Engineer: The target is a PEGA domain-containing protein from Paenibacillus: MNSQSLLELKRLSQFVNKLRDFKIIINDSEVGIIKDGNIKEIRLEPGEYEIYLKIDWCRSNKYRFTISENEKIKLECGSPLTGSRIIIPFLIFFYISIGKNRYLYIKKNND

The starting design is a 91-residue minibinder: MKEILEFIIKTFYKLHPKFAKMISENASSSKMKKLQSEANELSTYAKKVYKKVKNTDEDDEYKKALLFELYNTISLIAILRFLIKIVLKNQ

A model of the two together, with the target as the first chain:
Amino acid sequence: MNSQSLLELKRLSQFVNKLRDFKIIINDSEVGIIKDGNIKEIRLEPGEYEIYLKIDWCRSNKYRFTISENEKIKLECGSPLTGSRIIIPFLIFFYISIGKNRYLYIKKNND
Amino acid sequence: MKEILEFIIKTFYKLHPKFAKMISENASSSKMKKLQSEANELSTYAKKVYKKVKNTDEDDEYKKALLFELYNTISLIAILRFLIKIVLKNQ
């Protein structure tokens, strides 16, 4: 019997970047995109991986994981930018200036 | 309209690192004033696009998302213009 190893990536629905796609990078290769509010399922061979999301010249933190046979790993991605409409532009300016590698986030989804 | 939004965003992302580089290199007033002119032109264009989108009869999620991103981008351009103005004042 073949074991099935599955990565489930959920992108939180947010107004920040809503009309823009995130590129999904696994082991330095672009494997696809994820749209606002969508869930993407990616079948992987058991092994070691590094995943991050990319938009323009900005990206998320890099998330490293090992996936075993018959394991399902659930991750969430989105923008860490929260706050009022007045504050959001200042947060964007901060992140694109000195925090571009944290402009997006990816983390374990414990839901 | 999404293509126009992408153009405005991408143009800002070219101006932002230019400013950072000019600061690190202590660039001349002349170069900084040229960057100011580019930022002012982008600001004017982005505000015209915002007004056009706002004045459509539609009131759907796409329009709301588009206006939100335009607002954010206009605000980013305004922050850059403010910082450029401070630099020019201090030269």

Where do they meet?

Analyst: All structures and outcomes here come from computation, not measurement. Binder helices 1 and 3 cover a hydrophobic helical patch on the target, including Pro89, Phe90, Ile92, Phe93 and Ile96. They also reach target loops carrying Phe15 through Arg20, Asp56, Trp57 and Arg85.

Engineer: What does H16F+Y71W+I79M do?

Analyst: It ranks far lower than the start. Originally, binder His16 hydrogen-bonds to target Ser97, Tyr71 to the target's Arg85 backbone, and Ile79 rests against target Phe90 and Phe93. The variant has no reliable placement, so its contacts are unknown.

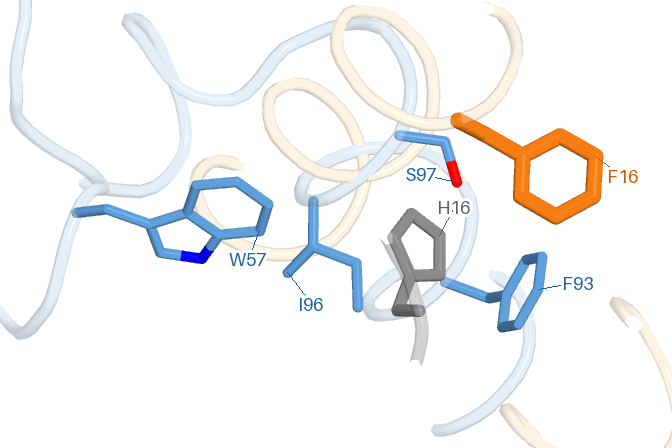
H16F overlaid on the earlier pose, with the old side chain gray, the new one orange, and target Trp57, Phe93, Ile96 and Ser97 blue. The close-ups each come from a single predicted structure, whose polar contacts are dashed; the description keeps to bonds found in a majority of the models.

Engineer: And P17K+E69D+I79V?

Analyst: This is expected to reduce affinity. Binder Pro17 lies against target Trp57, and Glu69 bonds to the target's Asn17 backbone. The shorter aspartate and valine might not reach their partners, but the new pose is too uncertain to tell.

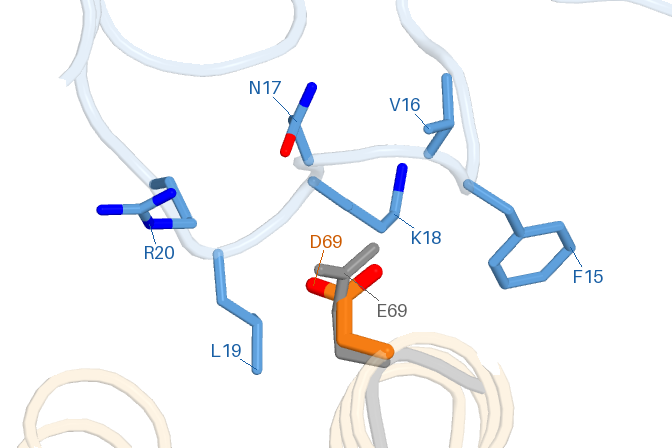
E69D beside the target loop from Phe15 to Arg20.

Engineer: What about H16F+I79M?

Analyst: It ranks far lower, with no dependable pose. Changing these two neighbors of target Phe93 is therefore enough for a large loss, even with binder Tyr71 intact.

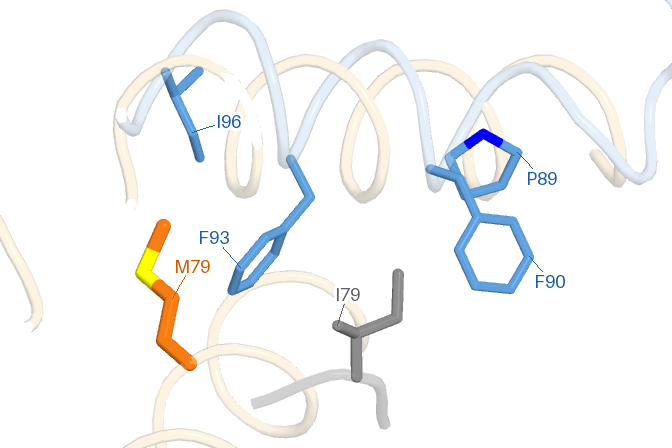
I79M overlaid on the earlier pose, near target Phe90 and Phe93.

Engineer: How does I8V+Y71W fare?

Analyst: It ranks about level, so the start remains the current lead. Binder position 8 has no lasting contact either way. Trp71 only grazes target Arg85, giving up tyrosine's hydrogen bond and contact with target Pro89, while binder Phe68 also leaves Arg85. Those contacts appear dispensable here.

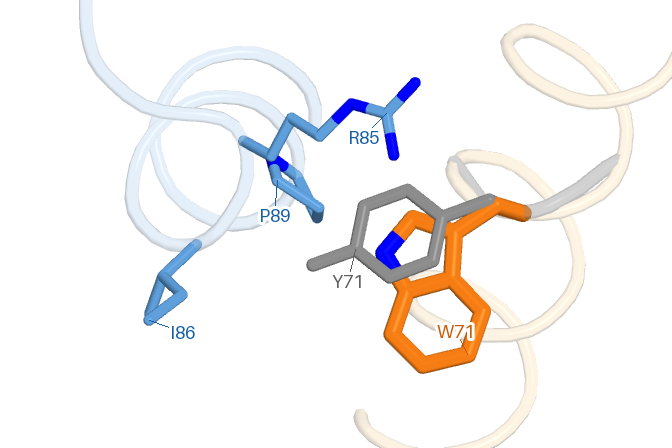
Y71W with target Arg85, Ile86 and Pro89.

Engineer: And K10E+E69L+Y71F?

Analyst: That is predicted to destabilize the complex greatly, and no clear pose emerges. Binder Lys10 had a salt bridge to target Asp56, which glutamate cannot form. The other mutations remove polar groups near the target backbone. Any of these could contribute.

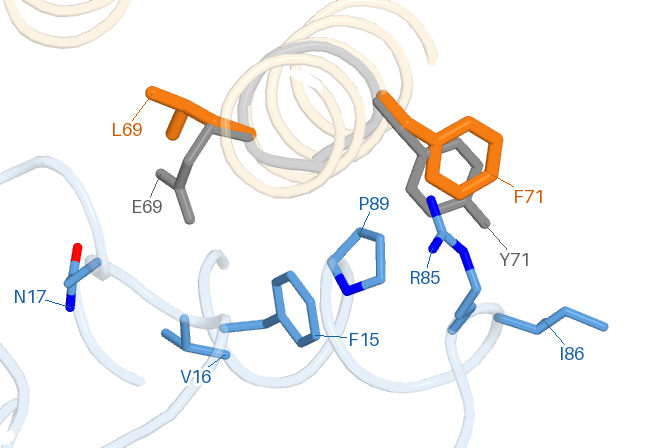
E69L and Y71F overlaid on the earlier pose, near target Asn17, Arg85 and Pro89.

Engineer: What happens with I4K+P17G+S75M?

Analyst: It is expected to enhance affinity, and becomes the current lead with all three mutations. Binder Met75 meets target Pro89 as serine did, plausibly offering the ring more nonpolar surface. Binder position 4 stays off the interface, Gly17 gives up proline's contact with target Trp57, and Tyr71 loses its bond to target Arg85. No single mutation can be credited.

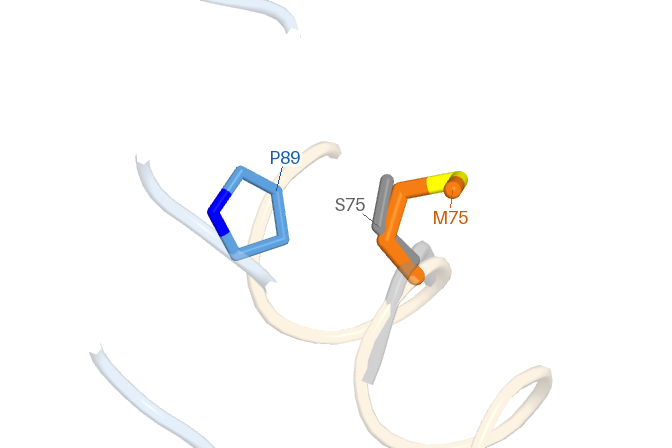
S75M beside target Pro89.

Engineer: From there, what does K10E+L83M do?

Analyst: It ranks lower. In the current lead, Lys10 only brushes target Arg20, Asp56 and Trp57, and glutamate keeps just the light Trp57 contact. Binder Met83 meets target Phe93 as leucine did. Repulsion from Asp56 is possible, but the contacts explain little.

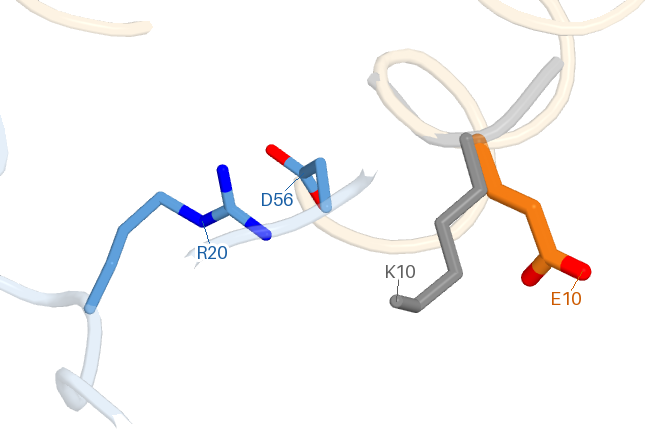
K10E with target Arg20 and Asp56.

Engineer: And E6D+L76E?

Analyst: This variant is expected to be a weaker binder. Shortening binder Glu6 loses its salt bridge with target Arg20. Binder position 76 shifts from target Ile92 and Phe93 to Pro89 and Ile92, putting a carboxylate on nonpolar surface, where shedding water is probably costly.

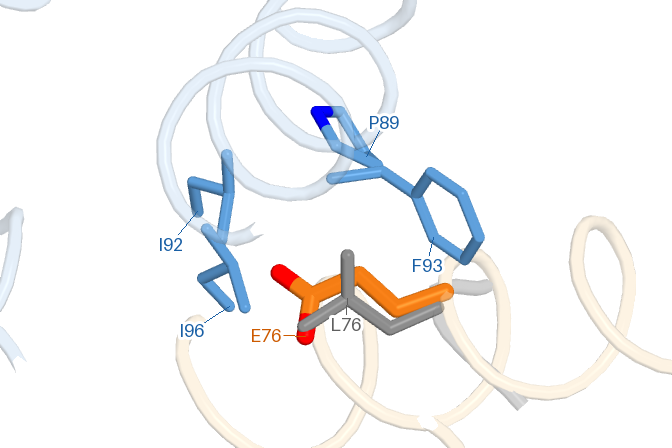
L76E among target Pro89, Ile92, Phe93 and Ile96.

Engineer: What about I79V+L80K?

Analyst: Predicted affinity is essentially unchanged, and neither is kept. Binder Val79 retains target Phe93 but loses Phe90, while position 80 stays peripheral. Binder Phe12 and His16 leave Phe93, and His16 moves its hydrogen bond from target Ser97 to the Ile96 backbone. Binder Phe68 gains target Ile88, perhaps compensating.

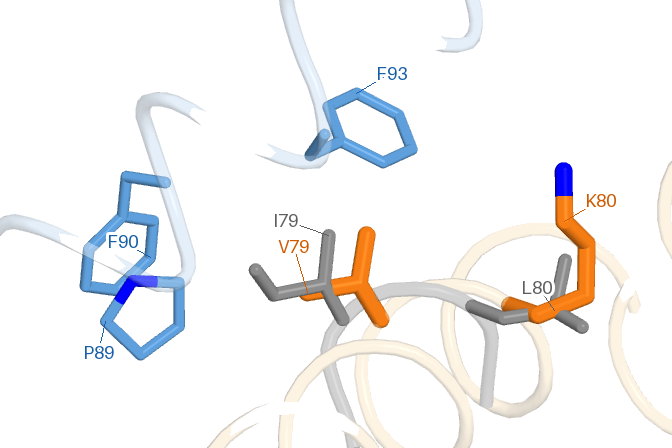
I79V and L80K near target Pro89, Phe90 and Phe93.

Engineer: How does L67A+L76F compare?

Analyst: It ranks far lower, without a trustworthy pose. A rigid ring at binder position 76 may fit target Ile92 and Phe93 poorly. Binder Leu67 has no persistent target contact, but trimming it could loosen the fold.

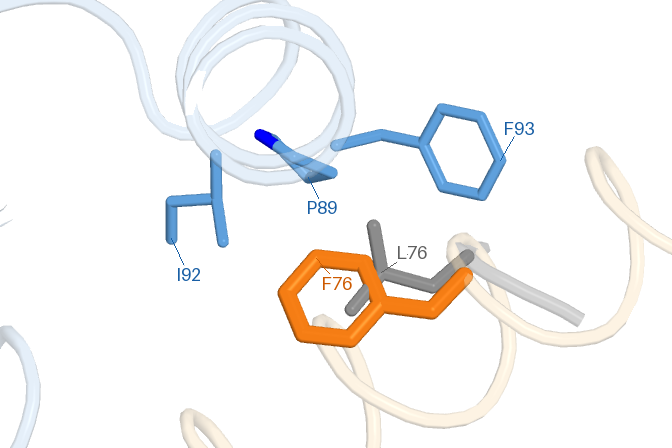
L76F with target Pro89, Ile92 and Phe93.

Engineer: And E6Q+A65L?

Analyst: The pair is predicted to destabilize the complex. Binder Leu65 keeps alanine's partners, target Phe15, Lys18 and Leu19, whereas neutral Gln6 loses the bridge to target Arg20. As with E6D, that loss is a plausible cause, though neither variant isolates it.

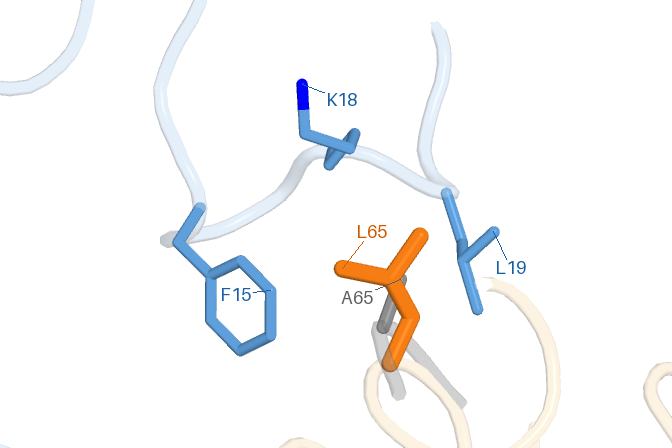
A65L with target Phe15, Lys18 and Leu19.

Engineer: What does H16W+Y62W give?

Analyst: It ranks about the same, so the current lead stands. Binder Trp16 adds target Trp57 to histidine's partners but drops the Ser97 hydrogen bond. Binder Trp62 only skims target Leu19, where tyrosine sat closely. Elsewhere, binder Phe68 gains target Ile88 and Phe12 loses target Phe93. These changes may cancel.

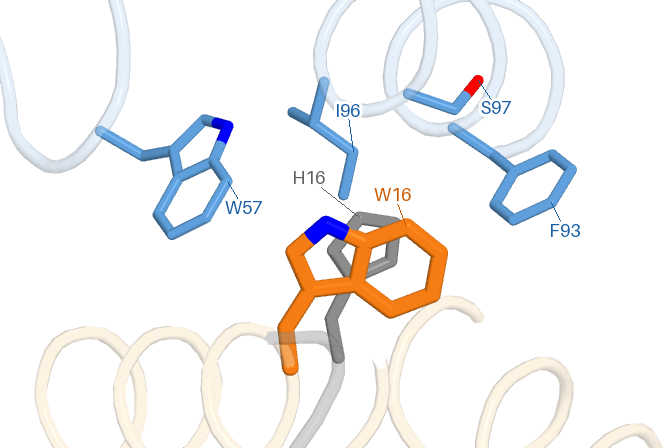
H16W among target Trp57, Phe93, Ile96 and Ser97.

Engineer: And H16F+Y71W?

Analyst: This is expected to be a much stronger binder, and both mutations join the current lead. Binder Phe16 gives up target Ser97 and sits against Trp57, Phe93 and Ile96, surroundings that should suit a nonpolar ring. Binder Trp71 trades tyrosine's contact with target Pro89 for a hydrogen bond to the Arg85 backbone, while binder Phe12 leaves Phe93.

The same pair ranked far lower alongside I79M. That casts suspicion on binder Met79, although the earlier variant also lacked I4K+P17G+S75M.

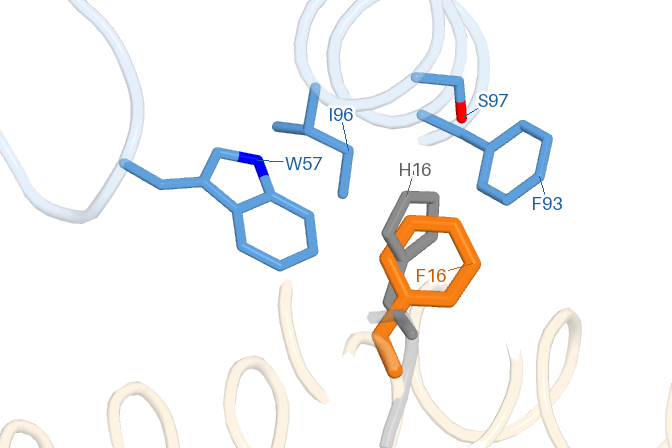
H16F among target Trp57, Phe93, Ile96 and Ser97.

Engineer: What about E6K+E61L+F68L?

Analyst: It is expected to reduce affinity sharply, and its pose is unresolved. Binder Lys6 could repel target Arg20, which glutamate attracted. Binder Glu61 and Phe68 both met target Phe15, with Phe68 also reaching Val16 and Ile88, so packing may suffer too.

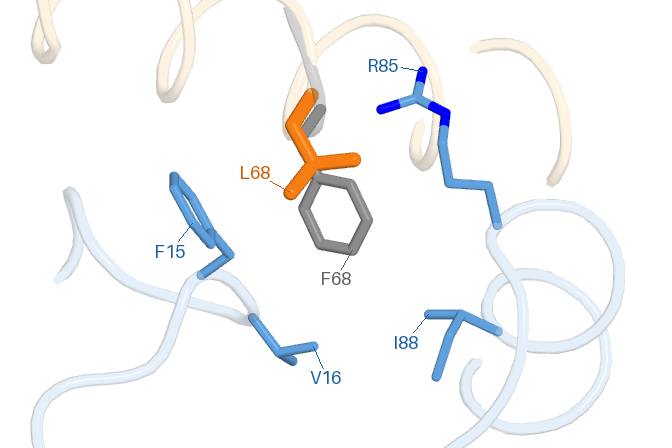
F68L with target Phe15, Val16, Arg85 and Ile88.

Engineer: And K4I+Y13F+G17M?

Analyst: That ranks far lower and cannot be placed reliably. Binder Tyr13 lay against target Asp56, Trp57 and Ile96, where its hydroxyl may suit the partly polar setting. Methionine could crowd Trp57, which binder Gly17 only brushed. Binder Lys4 had no regular target partner.

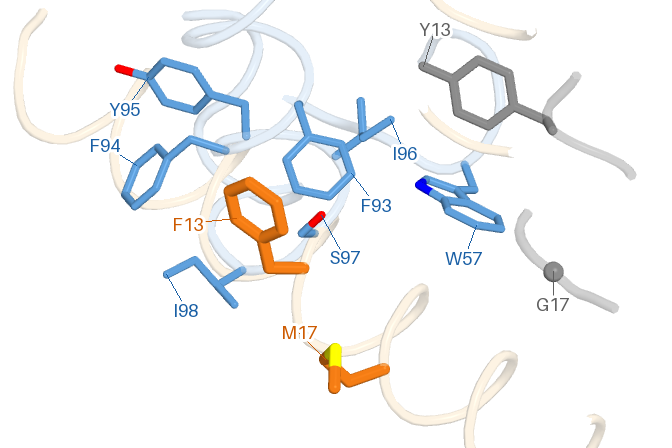
Y13F and G17M overlaid on the earlier pose, near target Trp57 and Phe93 through Ile98.

Engineer: How does L5M+K64L+F68L fare?

Analyst: It is predicted to destabilize the complex severely. Binder Met5 turns a glancing contact with target Leu19 into packing against Leu19 and Arg20, and binder Leu64 retains target Phe15. Binder Leu68 also keeps Phe15, but exchanges target Val16 and Ile88 for Arg85. Losing a ring that spans loop and helix may explain why both F68L variants suffer.

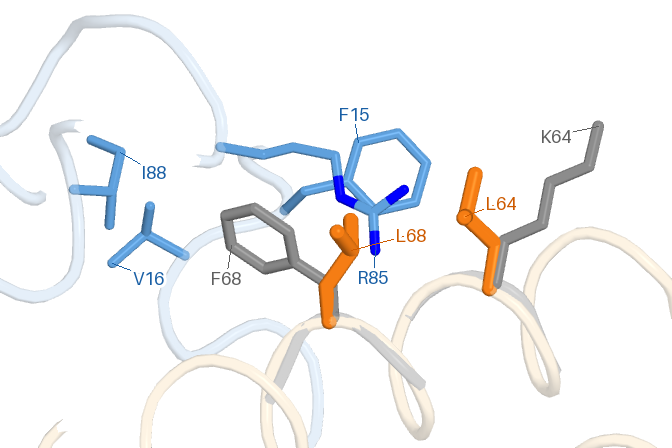
F68L and K64L near target Phe15, Val16, Arg85 and Ile88.

Engineer: What does N72H+M75Y do?

Analyst: A much weaker binder is expected, with no settled pose. Binder Asn72 met target Ile92, and Met75 covered target Pro89 and Phe90. Two rigid rings may be too bulky against this helix.

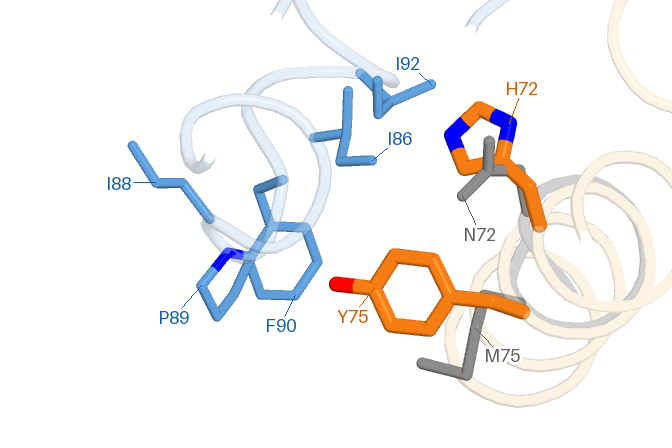
N72H and M75Y with target Pro89, Phe90 and Ile92.

Engineer: And E6T+F12A?

Analyst: It ranks far lower, and its placement is uncertain. Threonine cannot reproduce binder Glu6's salt bridge to target Arg20, and alanine removes the ring that rested on target Ile96. Either loss could matter.

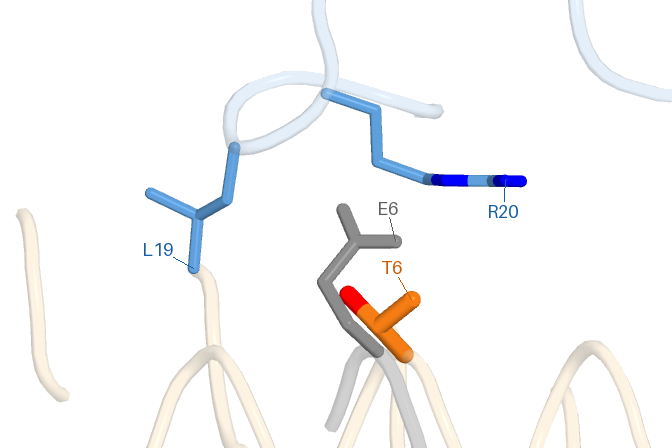
E6T beside target Leu19 and Arg20.

Engineer: Which design is best overall?

Analyst: The one carrying I4K+H16F+P17G+Y71W+S75M, which ranks far higher than the start and has a confidently predicted interface: MKEKLEFIIKTFYKLFGKFAKMISENASSSKMKKLQSEANELSTYAKKVYKKVKNTDEDDEYKKALLFELWNTIMLIAILRFLIKIVLKNQ

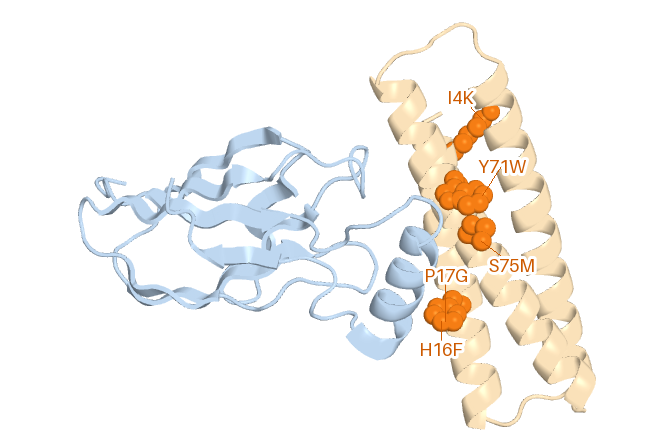
The final complex, with the target pale blue, the binder pale orange, and side chains that differ from the start as orange spheres.

Engineer: What does this target want from a binder?

Analyst: The predictions favor fitted hydrophobic packing supported by polar anchors. On binder helix 1, that means glutamate at 6 for target Arg20, and Phe12, Tyr13 and Phe16 around the target's Trp57, Phe93 and Ile96 patch.

On binder helix 3, they favor an aromatic at 68 spanning target Phe15, Val16 and Ile88, and Glu69 and Trp71 for hydrogen bonds to the target backbone. Nonpolar binder Met75, Leu76, Ile79 and Leu83 cover the target from Pro89 to Phe93.

They disfavor variants that shorten or remove the binder's acid at 6, strip rings from 12 or 68, add rings at 72, 75 or 76, or place glutamate at 76 or methionine at 79. Because every variant combines mutations, each of these preferences remains an inference.